# Antibody Fv variants against a bacterial DUF2237 domain-containing protein

The antibody covered a largely helical surface of the DUF2237 domain-containing protein, taking in the end of one helix, the loop after it and parts of neighbouring helices. Hydrophobic and charged side chains lay side by side there.

Target sequence: MNKESQKNNEHLNVLGQKLEVCSCKPLTGWFRDGYCKYDSNDGGNHSICCIMDDNFLKYSKSQGNDLITPMPMYSFPGLKDGDHWCICLDRWRQALLDGLAPMVILEATNIKVLESVSLEKLKEYQFNKK

Starting Fv: VH: QVQLQQSGPRLVRPSQTLSLTCAISGDSINSDGAWWSWIRQSPSRGLEWLGRTLYRFPWINEYAVSVKSRITVNPDTSRNQFTLQLNSVTPEDTALYYCARRDVTSSENYGDYWGQGTLVTVSS VL: QSALTQPASVSGSPGQSITISCTGTSSDVGGYNYVTWYQQHPDKAPKVLLYYVNKRPSGVSSRFSGSKSGNTASLTISGLQAEDQADYHCSSHESNTQVVFGGGTKLTVL

Predicted structure:
């Protein structure tokens, strides 16, 4: 992939397709535009679109990543079961090792994630609309 | 309390399938946050993790690279048990086999529930 | 899979402190805080002493402590007692969700 295609501001998902919206309600993404876009200034790498579940939320809070409590000064609404959110990739990977990783929406997950997690592994956690 | 009771043969011939069962009482196999694992131990190789199953969407299985081509771990919710099948065994598969439960949602139960162990000898 | 490296044996006298090392790589011990220590008495299943490098389950004596520096994790047993005579194993997760064990350390209380 060359630099000109990246400069066209077209973001790809892990399937090699156009990156889809993760969530507008709650409004997610590093840029709070609903998309799990990658940015080098995003230290947490919020590139993986996940469906929250209560067990993951409790687990993540116990590991020092409180996703439940609202934090208005950071435009963070607090998450509940069923919300879609672009979470920190390393927090998803932590949960994966402990067997509590949430389901992933592949179409809304940035292709950058493939540098750290194989597509085969992501598909095991894939949300299935059927 | 949670208890894991193992059963299965103690002698298996080379090239056959080793099949072990771990029956669970005091907990449900489809409890969220629990892993159900098989580990074996031999004098020459020490402890070896073989694989796990966990109840998540609905089941995810993970296997050690060294046995991935020969192993299956099967949960059975109706009998509240899980099994190990290891195909095409050789004498190197002779070991003391354990099943184990790990619960990452509770600090009290992290890895403390093990079966009694089953010594399996692979020999003609 | 590469095993984690532990000393084959260590010994100490009652009341002393001893340390057992567990050395891996940047892909396991060094890369994650998922080191687990197990105690195993003869003819018994292993029992978790520490997880997440240094966390103790309920019922495990505070004489057992853990730490990590670089690719090496350490189990320290203070105030050594006769019942501490056992085999000690370390394990770690790897980046691909595999679990690797050390070779084990036989602790003798003199």
């Amino acid at each position: 992939m060359n630099k000109e295609s990246q400069k066209n501001n077209e973001h790809l998902n892990v399937l090699g397709q156009k990156l889809e919206v993760c969530s507008c309600k709650p409004l997610t993404g590093w840029f709070r535009d609903g998309y799990c876009k990658y940015d080098s200034n995003d230290g947490g790498n919020h590139s993986i679109c996940c469906i929250m579940d209560d067990n993951f939320l409790k687990y993540s809070k116990s590991q020092g990543n409180d996703l439940i409590t609202p934090m208005p000064m950071y435009s963070f609404p607090g998450l509940k079961d069923g919300d879609h959110w672009c979470i920190c990739l390393d927090r998803w990977r932590q949960a994966l090792l402990d067997g509590l990783a949430p389901m992933v929406i592949l179409e809304a997950t940035n292709i950058k994630v493939l540098e750290s997690v194989s597509l085969e592994k992501l598909k095991e956690y894939q949300f299935n609309k059927k | 309390q949670v208890q894991l009771q193992q059963s299965g043969p103690r002698l298996v011939r080379p090239s056959q399938t080793l099949s072990l069962t771990c029956a669970i009482s005091g907990d449900s196999i489809n409890s969220d946050g629990a892993w159900w694992s098989w580990i074996r131990q031999s004098p020459s190789r020490g402890l070896e993790w073989l694989g796990r199953t966990l109840y998540r969407f609905p089941w995810i299985n993970e296997y050690a690279v060294s046995v991935k081509s020969r192993i299956t771990v099967n949960p059975d919710t109706s009998r509240n048990q899980f099994t190990l099948q290891l195909n095409s065994v050789t004498p190197e598969d002779t070991a003391l086999y354990y099943c184990a439960r790990r619960d990452v949602t509770s600090s009290e139960n992290y890895g403390d529930y093990w079966g009694q162990g089953t010594l399996v000898t692979v020999s003609s | 899979q590469s095993a984690l490296t532990q000393p084959a044996s260590v010994s100490g006298s009652p009341g002393q402190s001893i340390t057992i090392s567990c050395t891996g790589t940047s892909s396991d011990v060094g890369g994650y805080n998922y080191v687990t220590w197990y105690q195993q008495h003869p003819d018994k299943a292993p029992k978790v002493l520490l997880y997440y490098v240094n966390k103790r389950p309920s019922g495990v004596s505070s004489r057992f402590s853990g730490s990590k520096s670089g690719n090496t994790a350490s189990l320290t047993i203070s105030g050594l007692q006769a019942e501490d005579q056992a085999d000690y194993h370390c394990s770690s997760h790897e980046s691909n969700t595999q679990v690797v064990f050390g070779g084990g350390t036989k602790l003798t209380v003199l």

All structures and binding outcomes here were predicted, not measured. Numbering runs sequentially along each chain, and residues labelled heavy-chain or light-chain are the antibody's. The starting Fv served as the initial lead.

1. Changing heavy-chain arginine 56 to histidine and phenylalanine 57 to proline, both in CDR-H2, was predicted to impair binding severely. The arginine had formed a salt bridge with target Asp53 and hydrogen-bonded to the backbone of Leu100 and Ala101, while the phenylalanine lay against target Pro102, Met103 and Tyr125. The variant could not be placed reliably, so its contacts were unknown.

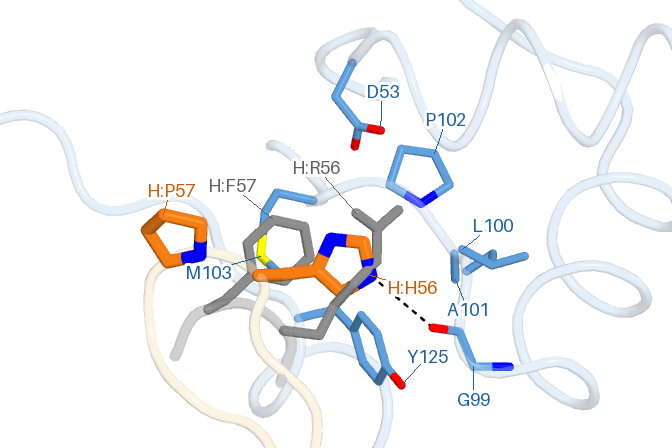
Heavy-chain arginine 56 to histidine and phenylalanine 57 to proline, with old side chains gray, new ones orange, and target residues including Asp53 and Met103 blue. Dashes in these pictures mark polar contacts in a single prediction; the description keeps to bonds found in a majority of the models.

2. Light-chain tyrosine 34 to asparagine (CDR-L1) and tyrosine 52 to asparagine (CDR-L2) were expected to hurt. Both tyrosines had packed against and hydrogen-bonded to target Asp98, the former also reaching Gln94 and Leu97. Light-chain Asn34 kept only the Asp98 bond and Asn52 made no lasting contact, suggesting that the shorter side chains covered this helix poorly.

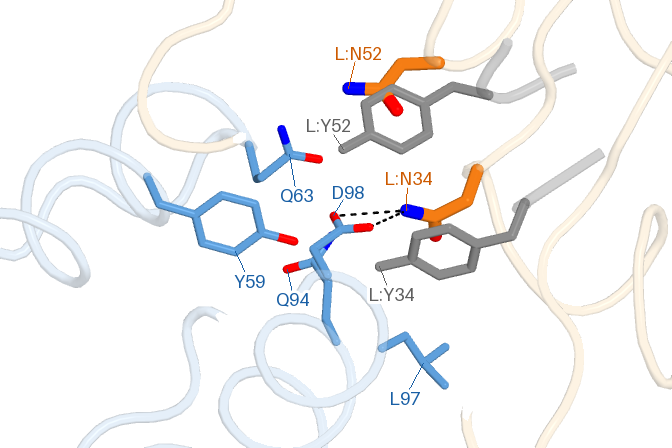
Light-chain tyrosines 34 and 52 to asparagine, with target Gln94, Leu97 and Asp98.

3. With heavy-chain serine 31 to threonine (CDR-H1) and leucine 54 to asparagine (CDR-H2), the variant was predicted to bind more tightly and became the current lead. The edited sites offered no clear explanation: the former stayed out of steady contact and the latter still touched target Gly99. Heavy-chain Trp35 gained a possibly useful hydrogen bond to target Leu97's backbone.

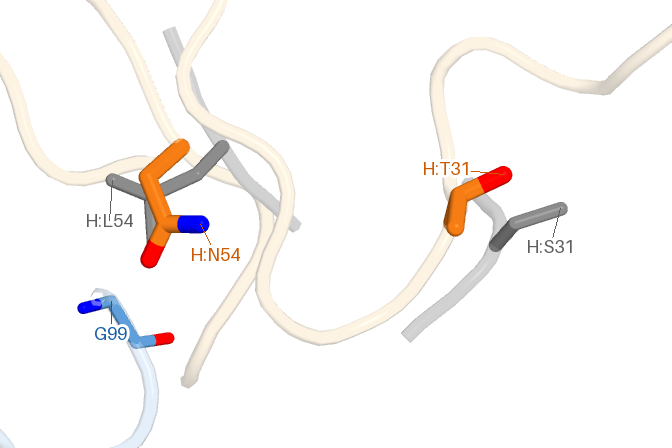
Heavy-chain serine 31 to threonine and leucine 54 to asparagine, with target Gly99.

4. Heavy-chain asparagine 54 to tyrosine with arginine 56 to histidine was predicted to be strongly deleterious. No dependable complex emerged. Tyrosine may have crowded target Gly99, while histidine, shorter and mostly uncharged, probably could not reproduce the salt bridge to target Asp53.

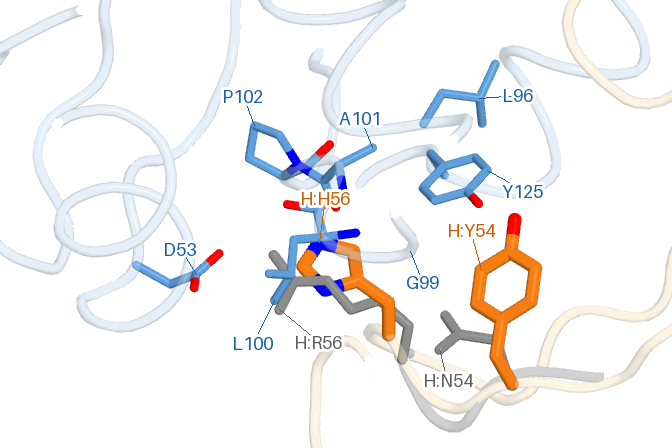
Heavy-chain asparagine 54 to tyrosine and arginine 56 to histidine, overlaid on the earlier pose near target Asp53 and Gly99.

5. Heavy-chain asparagine 54 to leucine and proline 58 to lysine (CDR-H2) were predicted to improve binding, and both entered the current lead. The restored leucine still touched target Gly99. Where proline had made no stable contact, lysine rested on target Glu124 and hydrogen-bonded to its backbone, a plausible but unisolated source of the gain.

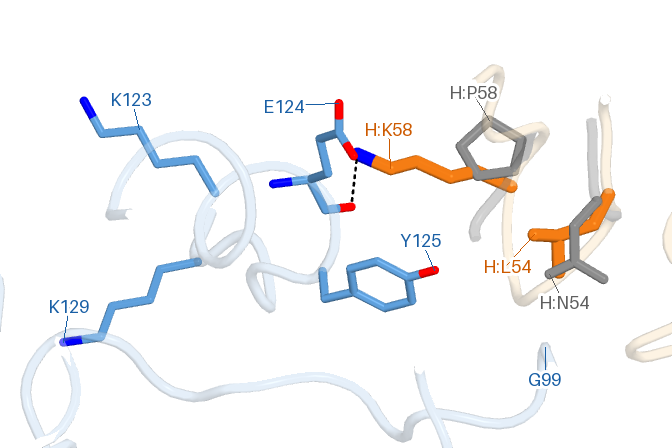
Heavy-chain asparagine 54 to leucine and proline 58 to lysine, with target Gly99 and Glu124.

6. Heavy-chain arginine 56 to histidine with valine 104 to arginine (CDR-H3) was expected to hurt badly. Histidine reduced the target Asp53 salt bridge to a hydrogen bond and lost the Leu100 backbone bond. The new arginine kept valine's contact with target Asp98 and traded Tyr59 for Gly99 and Leu100, apparently without compensating.

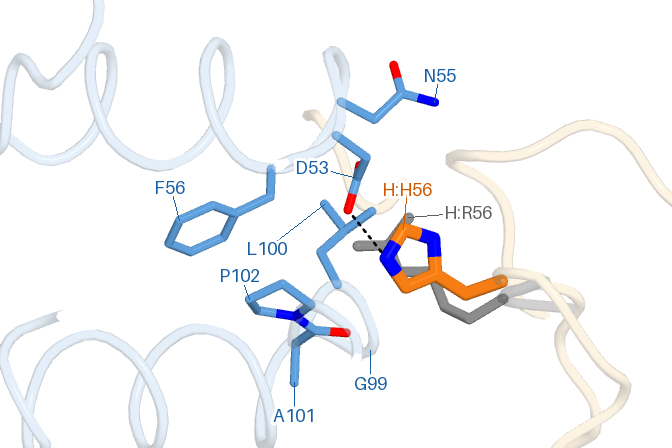
Heavy-chain arginine 56 to histidine, with target Asp53, Leu100 and Ala101.

7. The variant carrying heavy-chain arginine 56 to leucine and light-chain histidine 93 to isoleucine (CDR-L3) was predicted to bind far more weakly. Its placement was uncertain. Leucine's side chain could supply neither arginine's charge nor its hydrogen bonds, and histidine's packing against target Leu97 may also have suffered.

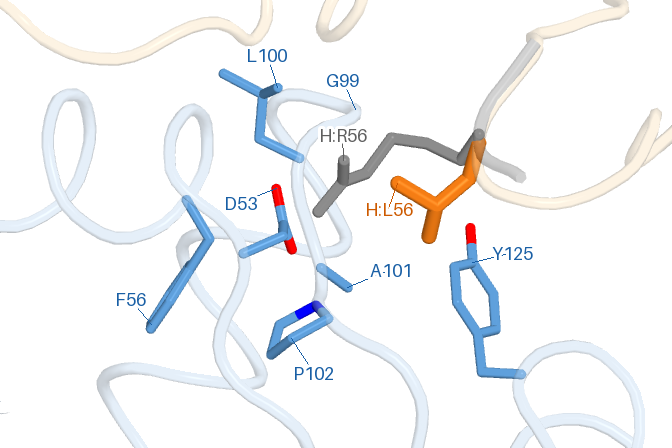
Heavy-chain arginine 56 to leucine, overlaid on the earlier pose near target Asp53 and Leu100.

8. Heavy-chain phenylalanine 57 to tyrosine with light-chain glutamine 98 to glutamate (CDR-L3) was predicted to be deleterious. The ring stayed on target Met103, left Tyr125, and gained Pro102 and a hydrogen bond to Asp53. Neither glutamine nor glutamate engaged the target steadily. These contacts did not readily explain the decline.

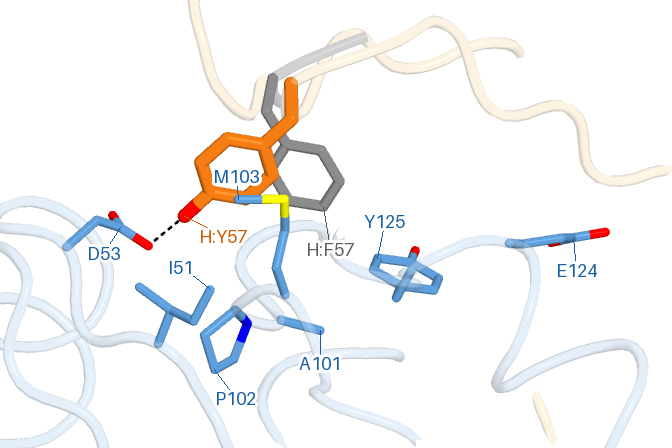
Heavy-chain phenylalanine 57 to tyrosine, with target Asp53, Pro102, Met103 and Tyr125.

9. Heavy-chain arginine 56 to serine and light-chain tyrosine 32 to aspartate (CDR-L1) were predicted to impair binding greatly. No binding orientation could be trusted. Serine was probably too short to reach target Asp53, and aspartate put a charge where a ring had covered the target's hydrophobic Leu97.

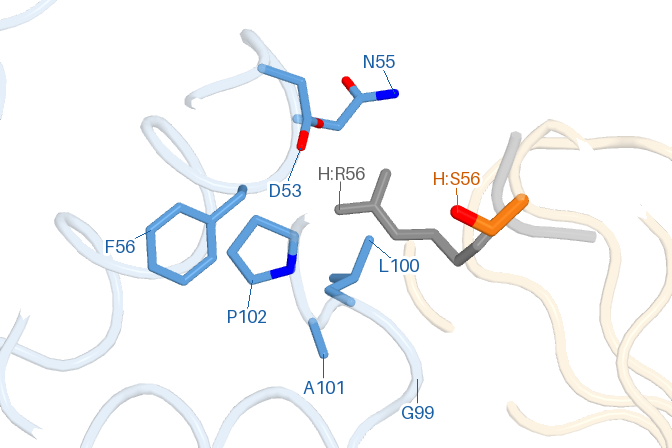
Heavy-chain arginine 56 to serine, overlaid on the earlier pose near target Asp53 and Ala101.

10. Light-chain histidine 93 to tyrosine and threonine 97 to aspartate, both in CDR-L3, were expected to help and joined the current lead. Tyrosine kept the packing on target Leu97 and added a hydrogen bond to its backbone. Aspartate exchanged threonine's contact with target Leu96 for a salt bridge to Lys121, and light-chain Asn96 gained a hydrogen bond to target Arg93. Better polar pairing probably contributed, though neither edit was tested alone.

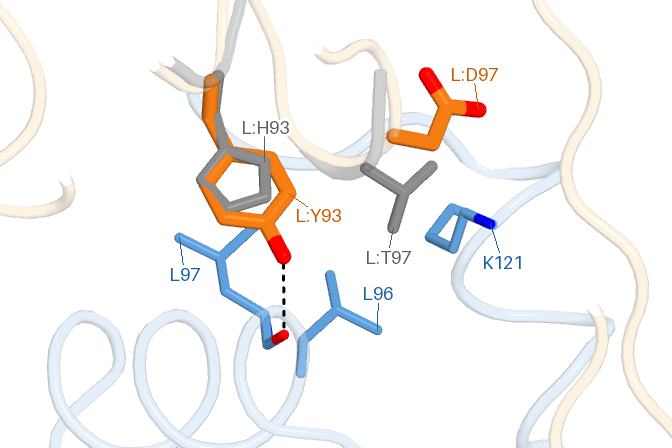
Light-chain histidine 93 to tyrosine and threonine 97 to aspartate, with target Leu96, Leu97 and Lys121.

11. Combining heavy-chain glycine 33 to phenylalanine (CDR-H1) with light-chain tyrosine 93 to glutamate was predicted to be highly deleterious. Glycine had only grazed the target, whereas phenylalanine met its Asn55 and Leu100. Glutamate still touched target Leu97 but lost the backbone bond. Charge beside that leucine, or bulk replacing a flexible glycine, could have been responsible.

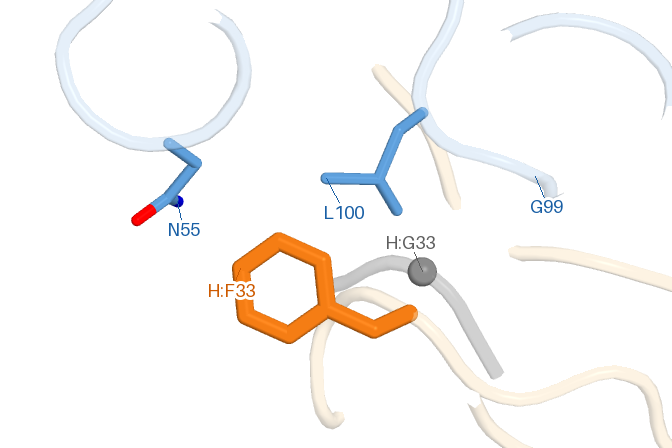
Heavy-chain glycine 33 to phenylalanine, with target Asn55, Gly99 and Leu100.

12. After heavy-chain arginine 56 to asparagine and light-chain tyrosine 34 to methionine, the Fv was predicted to bind more weakly. Of arginine's contacts, asparagine retained only the bond to target Ala101's backbone. Methionine lay against target Gln94 and Leu97 but lacked tyrosine's hydrogen bonds to Gln94 and Asp98. Lost polar contacts were the likely cost.

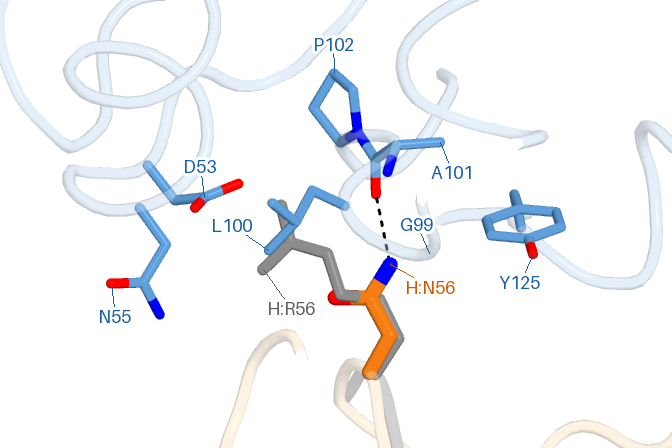
Heavy-chain arginine 56 to asparagine, with target Asp53, Leu100 and Ala101.

13. Heavy-chain arginine 56 to histidine with phenylalanine 57 to tyrosine was expected to hurt. Histidine touched target Gly99 and Leu100 and kept the Ala101 backbone bond, but the salt bridge disappeared. Tyrosine left target Pro102 and hydrogen-bonded to Asp53, seemingly an inadequate substitute for the charge pair.

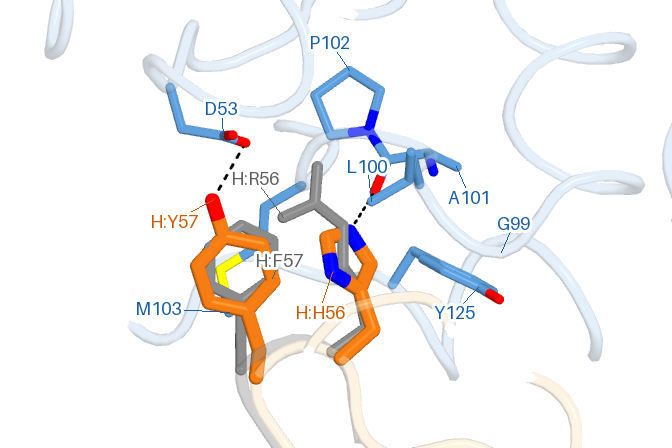
Heavy-chain arginine 56 to histidine and phenylalanine 57 to tyrosine, with target Asp53, Ala101 and Met103.

14. Heavy-chain phenylalanine 57 to lysine and light-chain tyrosine 52 to phenylalanine were predicted to impair binding. Lysine stayed against target Asp53 and Met103 but lost Pro102 and formed no salt bridge. Without its hydroxyl, the light-chain ring still touched target Asp98 but lost the hydrogen bond to it and the contact with Gln63. Either edit could have mattered.

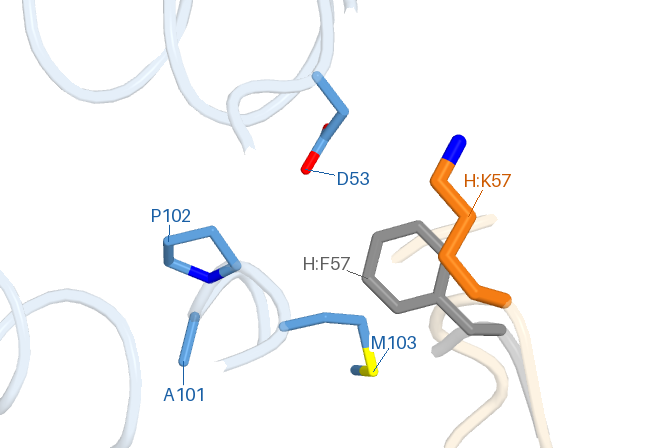
Heavy-chain phenylalanine 57 to lysine, with target Asp53, Pro102 and Met103.

Variant 10 was the best overall, with a confidently modelled interface and much tighter predicted binding than the starting Fv. It carried heavy-chain serine 31 to threonine and proline 58 to lysine, plus light-chain histidine 93 to tyrosine and threonine 97 to aspartate.

Final Fv: VH: QVQLQQSGPRLVRPSQTLSLTCAISGDSINTDGAWWSWIRQSPSRGLEWLGRTLYRFKWINEYAVSVKSRITVNPDTSRNQFTLQLNSVTPEDTALYYCARRDVTSSENYGDYWGQGTLVTVSS VL: QSALTQPASVSGSPGQSITISCTGTSSDVGGYNYVTWYQQHPDKAPKVLLYYVNKRPSGVSSRFSGSKSGNTASLTISGLQAEDQADYHCSSYESNDQVVFGGGTKLTVL

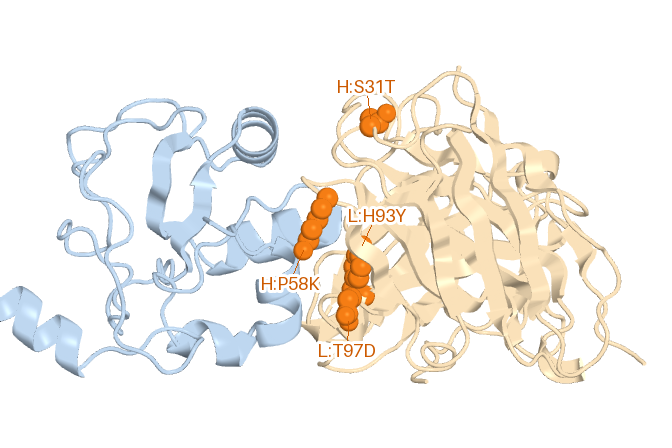
The final complex, with the target pale blue, the antibody pale orange and side chains differing from the start as orange spheres.

The predictions favored aromatic side chains around target Leu97 and Asp98: light-chain Tyr32 for packing, and heavy-chain Trp35 with light-chain Tyr34, Tyr52 and Tyr93 for hydrogen bonds as well. At target Asp53 and the Leu100–Met103 loop, they favored the long, positive heavy-chain Arg56 beside the nonpolar ring of Phe57. Every variant lacking that arginine fared worse, although each carried another edit. Toward the target's Lys121 and Glu124, they preferred an acid at light-chain 97 and a lysine at heavy-chain 58, respectively. With the same caution about paired edits, they argued against replacing the arginine, stripping rings or hydroxyls from the tyrosines on target Asp98, adding bulk at heavy-chain 33, or placing acids against target Leu97.